# Mutating a nanobody against ribonuclease VapC

The target is the bacterial ribonuclease VapC.

Target sequence: MANTAIHLDTCFLIRALVPGTEQDRRLRQWLREGQPLCMTSIAWTEFLCGPLKPEELVLAEQIVTVRIDYSEQDARRAAEFFNATGRRRGTLADCMIAASARERGAALVTMNVQDFQCFESFGLKLA

Starting nanobody, numbered sequentially rather than by an antibody scheme: DVQLVESGGGLVQPGGSLRLSCAASESNFEDYSMAWYRQGPGEQRELVAVIYWIGVPYYADSVKGRFTISRDNAKNMVYLLMSNLRPEDTAVYYCNRYRGEPWGQGTQVTVSS

Predicted complex (target, then binder):
Amino acid sequence: MANTAIHLDTCFLIRALVPGTEQDRRLRQWLREGQPLCMTSIAWTEFLCGPLKPEELVLAEQIVTVRIDYSEQDARRAAEFFNATGRRRGTLADCMIAASARERGAALVTMNVQDFQCFESFGLKLA
Amino acid sequence: DVQLVESGGGLVQPGGSLRLSCAASESNFEDYSMAWYRQGPGEQRELVAVIYWIGVPYYADSVKGRFTISRDNAKNMVYLLMSNLRPEDTAVYYCNRYRGEPWGQGTQVTVSS
Repeated sequence: MANTAIHLDTCFLIRALVPGTEQDRRLRQWLREGQPLCMTSIAWTEFLCGPLKPEELVLAEQIVTVRIDYSEQDARRAAEFFNATGRRRGTLADCMIAASARERGAALVTMNVQDFQCFESFGLKLA
Repeated sequence: DVQLVESGGGLVQPGGSLRLSCAASESNFEDYSMAWYRQGPGEQRELVAVIYWIGVPYYADSVKGRFTISRDNAKNMVYLLMSNLRPEDTAVYYCNRYRGEPWGQGTQVTVSS
């Protein structure tokens, strides 16, 4: 079975590390199925900026096995998303995260589906 | 009810080794991250090591390189192999789910010459 890569946003990962949440259950299921779990460097940076305990960081590093560098191609796509969706302040990080997933044919998993729905018409997959 | 029974503590000389065991009665044992904690005289309980449900360990800096945590999901067991023990390792050692409650009786480890 071909596995579409899963890109996580920051808020989803934070919730998934709390035992018993829906995000925890979804994450465990993907890991049991052998899904590679990815984060862009943008989302990973946001995660690292949070108040993390050292043991929590160790777990997160083992769960998110693919941490994706941000490329010029990602930057061009992110700018297209930003310009096409109203150039709103505070949305640039979302555009960058969405663009990275789109460029790789990956599905983005987010707590904030409403914030990313506008990118589906440009080929973003939401999981 | 989850029952956690710690064992394997004792009196040991500095530089010695002990293996602590934790027997769990939980049918979903493999889904839990498990941890060892310790509490020395007059001290707060502190995290010693975690063995996450995915099999990855974490160690506090004070024990890294000397202690090894492991689990046997088939037997519902968690182990803590303690090597090169020091007097400051003297404490009651507790097994629990990571961030879990309530606490069991623990097992006493005393490192003294």

All structures and effects on binding described here are a prediction model's estimates, presumably reasonable but not measured.

## 1. Y58M

The mutation Y58M, in the nanobody's CDR2 loop, ranks far lower than the starting design, which serves as the initial reference. Tyr58 lies against Pro54, Glu55 and Val58 on a target helix. With methionine in its place, the nanobody cannot be placed reliably on the target. A flexible chain is probably a poor substitute for a flat ring on this surface, and Tyr58 is kept.

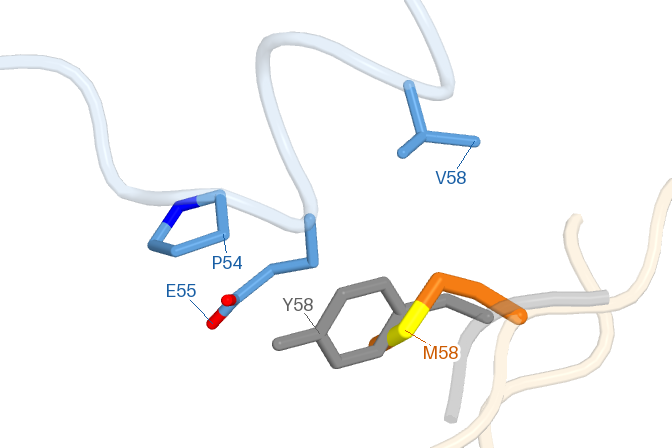
Y58M beside target Pro54, Glu55 and Val58, with the old side chain in gray, the new one in orange and target residues in blue. The close-ups each come from a single predicted structure, whose polar contacts are dashed; the text goes by what most predictions agree on, which may be fewer bonds.

## 2. D31F

In CDR1, D31F is expected to hurt binding. The nanobody's Asp31 makes a backbone hydrogen bond with target Arg28. Phenylalanine could in principle keep such a bond, but the mutant's binding mode is uncertain, so contacts cannot explain the loss. A large hydrophobic ring may simply suit this polar site poorly. The reference is unchanged.

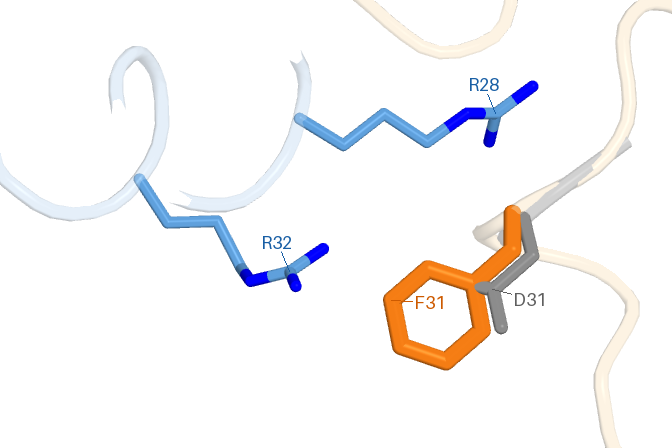
D31F, superimposed on the reference pose, near target Arg28 and Arg32.

## 3. R99F

Predicted binding is much weaker with the CDR3 mutation R99F. The nanobody's Arg99 forms a salt bridge with target Glu56, although it also sits near the like charge of target Lys53. Phenylalanine can pair with neither, and no dependable complex emerges. This charged patch seems to need a charged partner, so Arg99 stays.

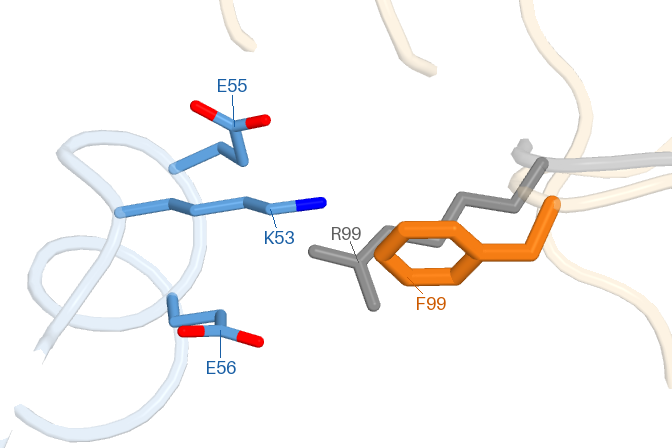
R99F with target Lys53, Glu55 and Glu56.

## 4. V56A

The CDR2 mutant V56A comes out ahead in the prediction. Alanine rests against target Gln62 as valine does, and the differences appear nearby. The nanobody's Tyr52 gains contact with target Val58 and its Trp53 with target Leu27, while its Ile54 loses contact with target Leu59. The smaller side chain may let the loop settle more favorably against the helices. This mutant becomes the reference.

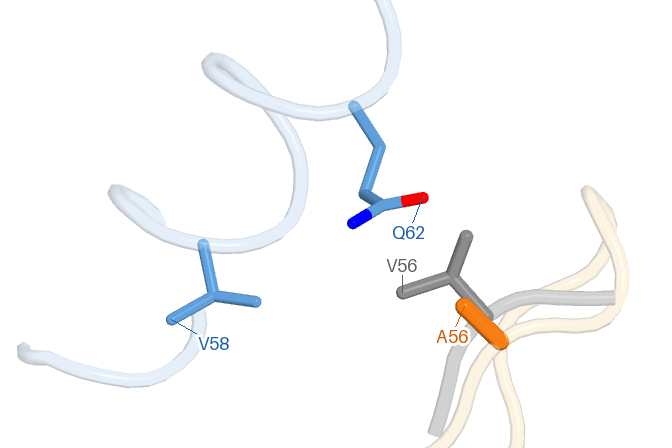
V56A next to target Val58 and Gln62.

## 5. Y58D+Y98I

Changing CDR2 and CDR3 together with Y58D+Y98I is expected to reduce affinity greatly. Both tyrosines touch target Glu55 in the reference, and Tyr98 also hydrogen-bonds to it. The mutant, which has no well-defined placement, loses both rings and would bring an aspartate near that acidic residue. Either mutation could be responsible, and neither is kept.

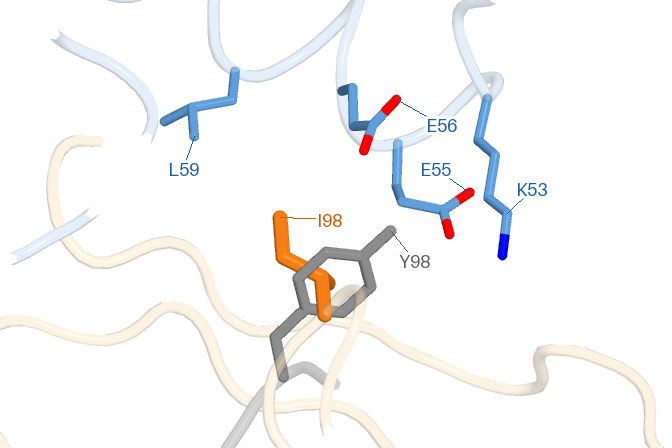
The Y98I mutation of the pair, with target Lys53, Glu55, Glu56 and Leu59.

## 6. W53E

With W53E in CDR2, the design falls far behind in the prediction. The nanobody's Trp53 spreads its indole ring over Leu27, Arg28 and Leu31, on the other helical segment of the target site. Glutamate offers much less nonpolar surface to cover these leucines. That is a plausible cause, though the mutant's pose is too uncertain to confirm it. Trp53 remains.

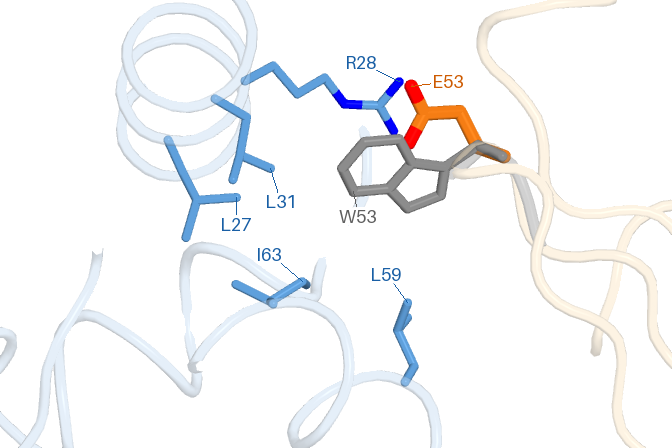
W53E, overlaid on the reference pose, among target Leu27, Arg28, Leu31, Leu59 and Ile63.

## 7. Y58T

Y58T ranks far below the reference and is discarded. Threonine has a hydroxyl group, as tyrosine does, but is probably too short to span target Pro54, Glu55 and Val58. The prediction settles on no clear complex, which suggests that a hydroxyl alone cannot do the work of the nanobody's Tyr58.

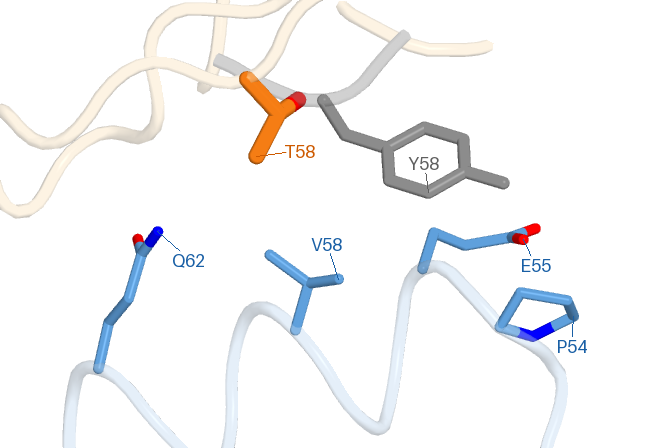
Y58T facing target Pro54, Glu55, Val58 and Gln62.

## 8. Y98S

The single mutation Y98S weakens predicted binding. The nanobody's Tyr98 both leans on target Glu55 and hydrogen-bonds to it, whereas serine makes no lasting contact with the target. The nanobody's Trp53 also loses touch with target Leu27. Serine can form hydrogen bonds but apparently lacks the reach here, and the reference keeps Tyr98.

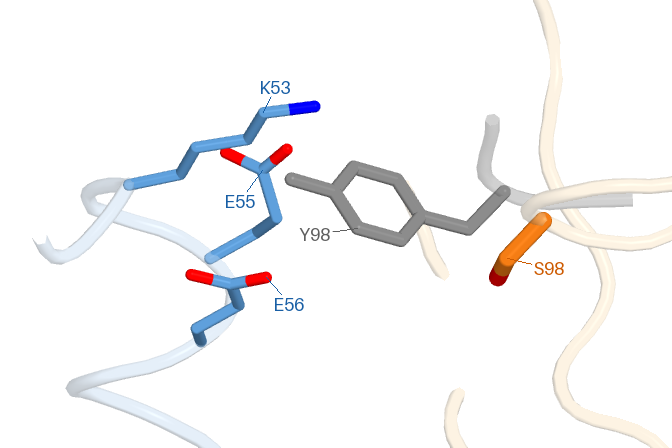
Y98S near target Lys53, Glu55 and Glu56.

## 9. Y98G+R99Q

The CDR3 double mutant Y98G+R99Q comes out far behind in the prediction. Glycine removes the side chain that holds target Glu55, and neutral glutamine cannot form the salt bridge with target Glu56. Glycine may also loosen the loop. No trustworthy pose results, and the two effects cannot be separated. Both mutations are dropped.

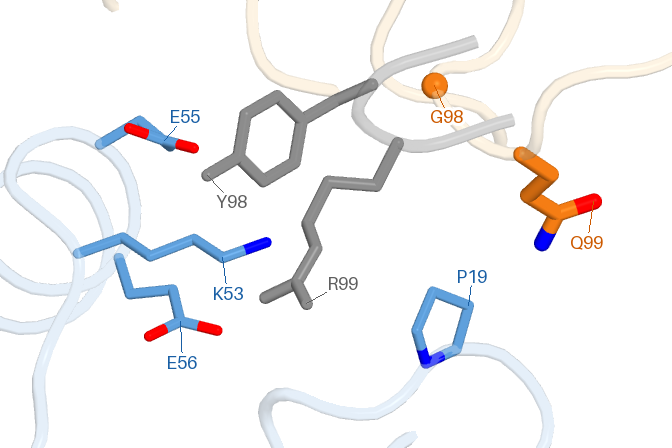
Y98G+R99Q with target Pro19, Lys53, Glu55 and Glu56.

## 10. P57K+R99E

P57K+R99E, spanning CDR2 and CDR3, is expected to enhance affinity. The nanobody's Pro57 has no consistent target contact, and Lys57 only grazes target Val58. Reversing the charge at position 99 trades the salt bridge with target Glu56 for one with Lys53, in a target loop, while leaving Glu99 near the like charges of target Glu55 and Glu56. Elsewhere, the nanobody's Tyr52 gains contact with target Glu55, and both Tyr52 and Tyr58 lose contact with target Val58.

Because this patch carries both charges, it can evidently offer a partner to either arginine or glutamate. The gain could come from the new pairing, from replacing the rigid proline, or from both. The two mutations pass together into the new reference.

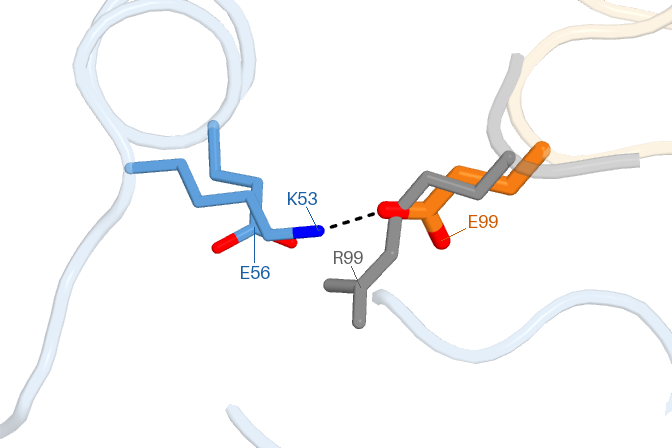
The R99E mutation of the pair, with target Lys53 and Glu56.

## 11. Y58V

Against the new reference, Y58V ranks much lower. The nanobody's Tyr58 now covers target Pro54 and Glu55, and replacing it with valine leaves the docking arrangement unresolved. A short, branched side chain presumably cannot supply the same broad face. The tyrosine is retained.

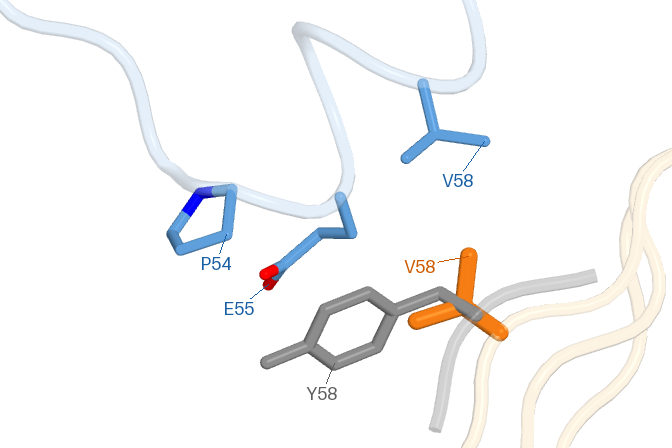
Y58V beside target Pro54, Glu55 and Val58.

## 12. Y58I

Predicted binding is far weaker for Y58I, which is set aside. Isoleucine offers more hydrocarbon than valine for covering target Pro54 and Glu55, yet again no reliable complex is found. Taken with methionine and valine, this suggests that nanobody position 58 depends more on shape than on hydrophobicity.

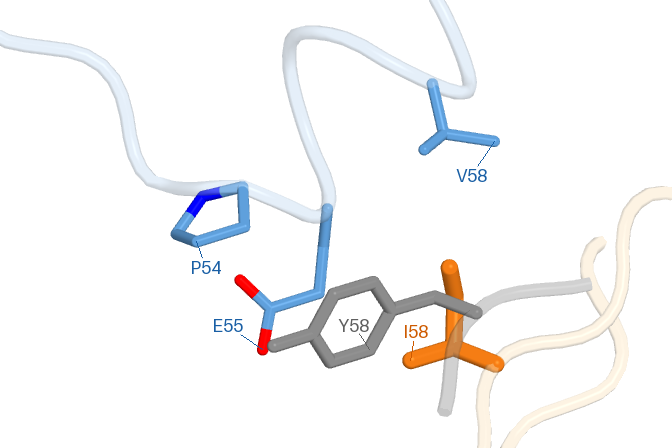
Y58I opposite target Pro54, Glu55 and Val58.

## 13. Y52F

In CDR2, Y52F strengthens predicted binding. The nanobody's Tyr52 sits against target Glu55 and Leu59 and hydrogen-bonds to the backbone of Glu55. Phenylalanine gives up that bond but preserves the packing. A hydroxyl must shed water to enter an interface, and here the bond may not repay that cost. Phe52 is carried forward in the reference.

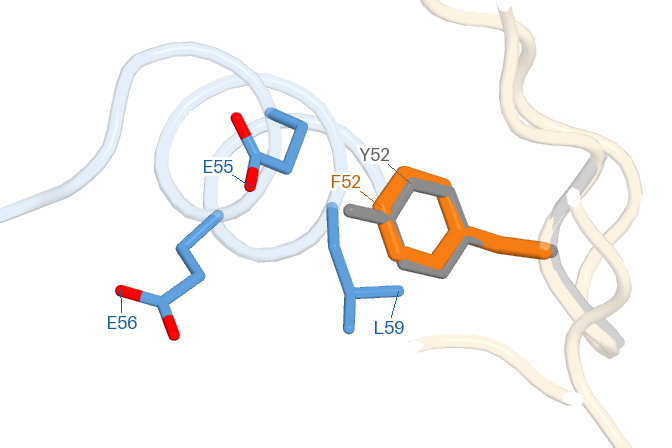
Y52F with target Glu55, Glu56 and Leu59.

## 14. Y58H

Y58H ranks about level with the reference. Histidine lies against target Pro54 and Glu55 just as tyrosine does, and the nanobody's Ile54 gains a backbone hydrogen bond with target Gln62. Unlike the earlier replacements at position 58, histidine is aromatic, which supports the inference that a flat ring is what matters. With no clear gain, the reference keeps Tyr58.

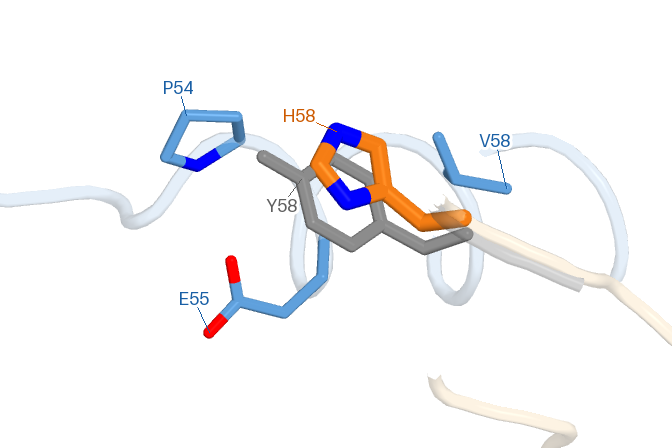
Y58H alongside target Pro54, Glu55 and Val58.

## 15. F52Q

F52Q is expected to hurt binding severely. Glutamine restores the hydrogen bond to the backbone of target Glu55 and still touches target Leu59, but the packing against Glu55 disappears. A new salt bridge between the nanobody's Asp31 and target Arg32 does not make up the difference. Comparing tyrosine, phenylalanine and glutamine suggests that position 52 contributes through its ring and that the hydrogen bond is dispensable. Phe52 stays.

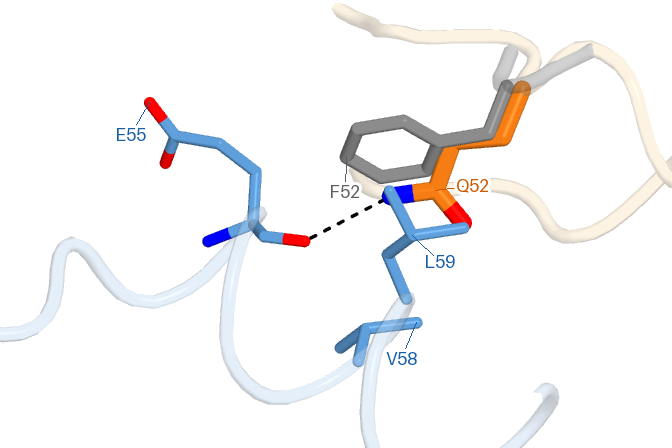
F52Q near target Glu55, Val58 and Leu59.

## 16. Y98D

The Y98D mutant comes out behind in the prediction. Aspartate loses both of tyrosine's interactions with target Glu55 and merely brushes target Pro19. The nanobody's neighboring Glu99 loses its salt bridge with target Lys53 and is no longer close to target Glu55 and Glu56, although its Phe52 gains contact with target Val58. Like serine, aspartate is probably too short, and its charge may also push CDR3 away from the target's glutamates. The mutation is not adopted.

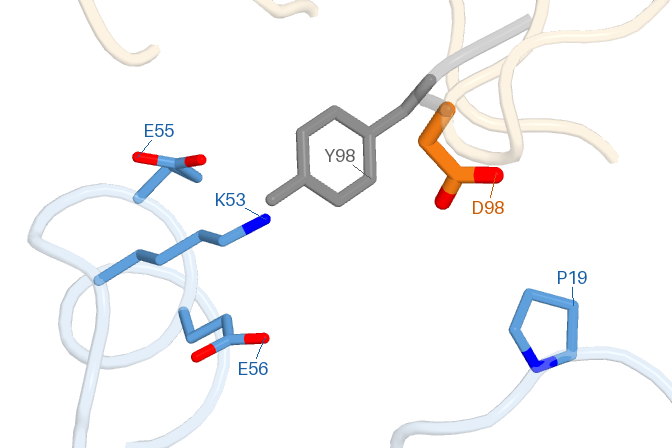
Y98D with target Pro19, Lys53, Glu55 and Glu56.

## 17. W53E

Made in the current reference, W53E ranks far lower. This time the mutant's contacts can be examined. Glu53 touches target Arg28 and forms a salt bridge with it, but loses target Leu27 and Leu31 and approaches the like charge of target Asp24. The nanobody's Asp31 also gains a salt bridge with Arg28, while its Ile54 shifts from target Gln62 to Leu31 and Leu59. The added ion pairs apparently cannot replace the indole's hydrophobic packing, and Trp53 is kept.

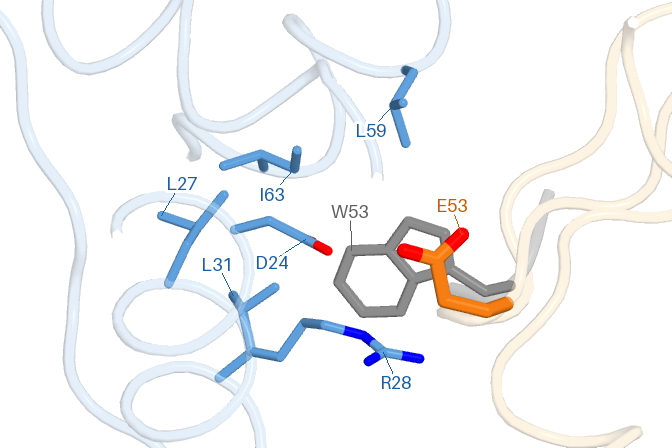
W53E among target Asp24, Leu27, Arg28, Leu31, Leu59 and Ile63.

## 18. D31N

D31N leaves predicted binding essentially unchanged. Asparagine is close to aspartate in size and keeps the backbone hydrogen bond with target Arg28. The negative charge at nanobody position 31 therefore seems unnecessary, and the earlier loss with phenylalanine more likely reflects bulk or hydrophobicity. The reference retains Asp31.

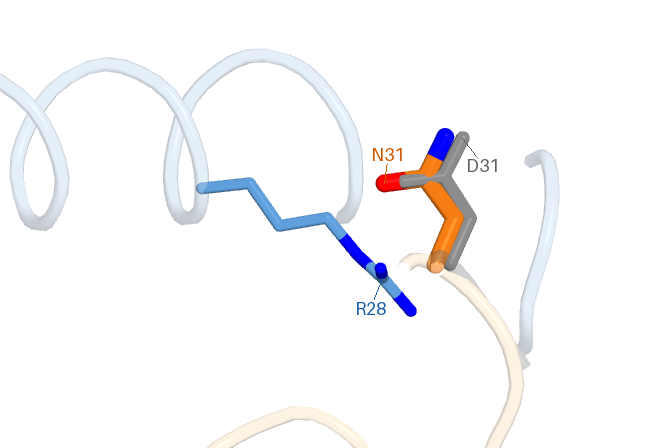
D31N next to target Arg28.

## The final design and what the predictions favor

The best design carries V56A+P57K+R99E+Y52F. It ranks far higher than the starting nanobody, and its interface is predicted with confidence.

Final sequence: DVQLVESGGGLVQPGGSLRLSCAASESNFEDYSMAWYRQGPGEQRELVAVIFWIGAKYYADSVKGRFTISRDNAKNMVYLLMSNLRPEDTAVYYCNRYEGEPWGQGTQVTVSS

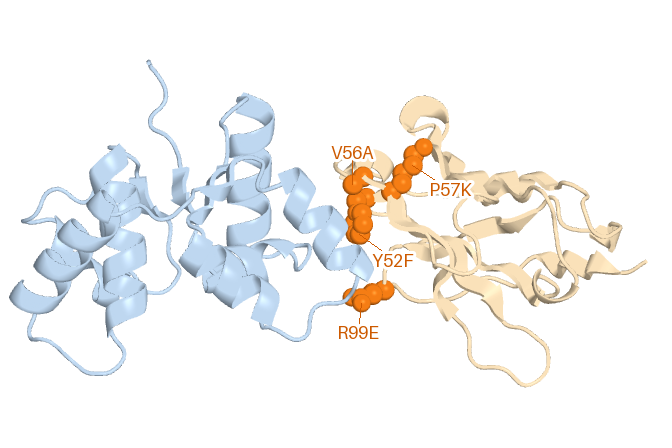
The final complex, with VapC in pale blue, the nanobody in pale orange and the side chains that differ from the start as orange spheres.

The predictions favor a binder that lays aromatic rings on the two helical segments of this site. The nanobody's Trp53 covers target Leu27, Arg28 and Leu31, and its Phe52 meets target Glu55 and Leu59, faring better without a hydroxyl. Position 58 calls for a flat ring, tyrosine or histidine, over target Pro54 and Glu55. Tyr98 has the reach to hydrogen-bond to the same glutamate, which the nanobody's Leu47 and Val50 also touch.

Around this core, alanine is preferred to valine at nanobody position 56, where it rests on target Gln62 and makes a backbone hydrogen bond with it. The nearby Ile54 lies against target Gln62 and Ile63. Position 31 accepts a small polar residue, either aspartate or asparagine. Position 99 appears to favor a charge that can pair with target Lys53 or Glu56, though the advantage of Glu99 is seen only together with Lys57.

The predictions disfavor nonaromatic replacements for the core rings, even ones that add a hydrogen bond or salt bridge, as well as phenylalanine at the polar positions 31 and 99.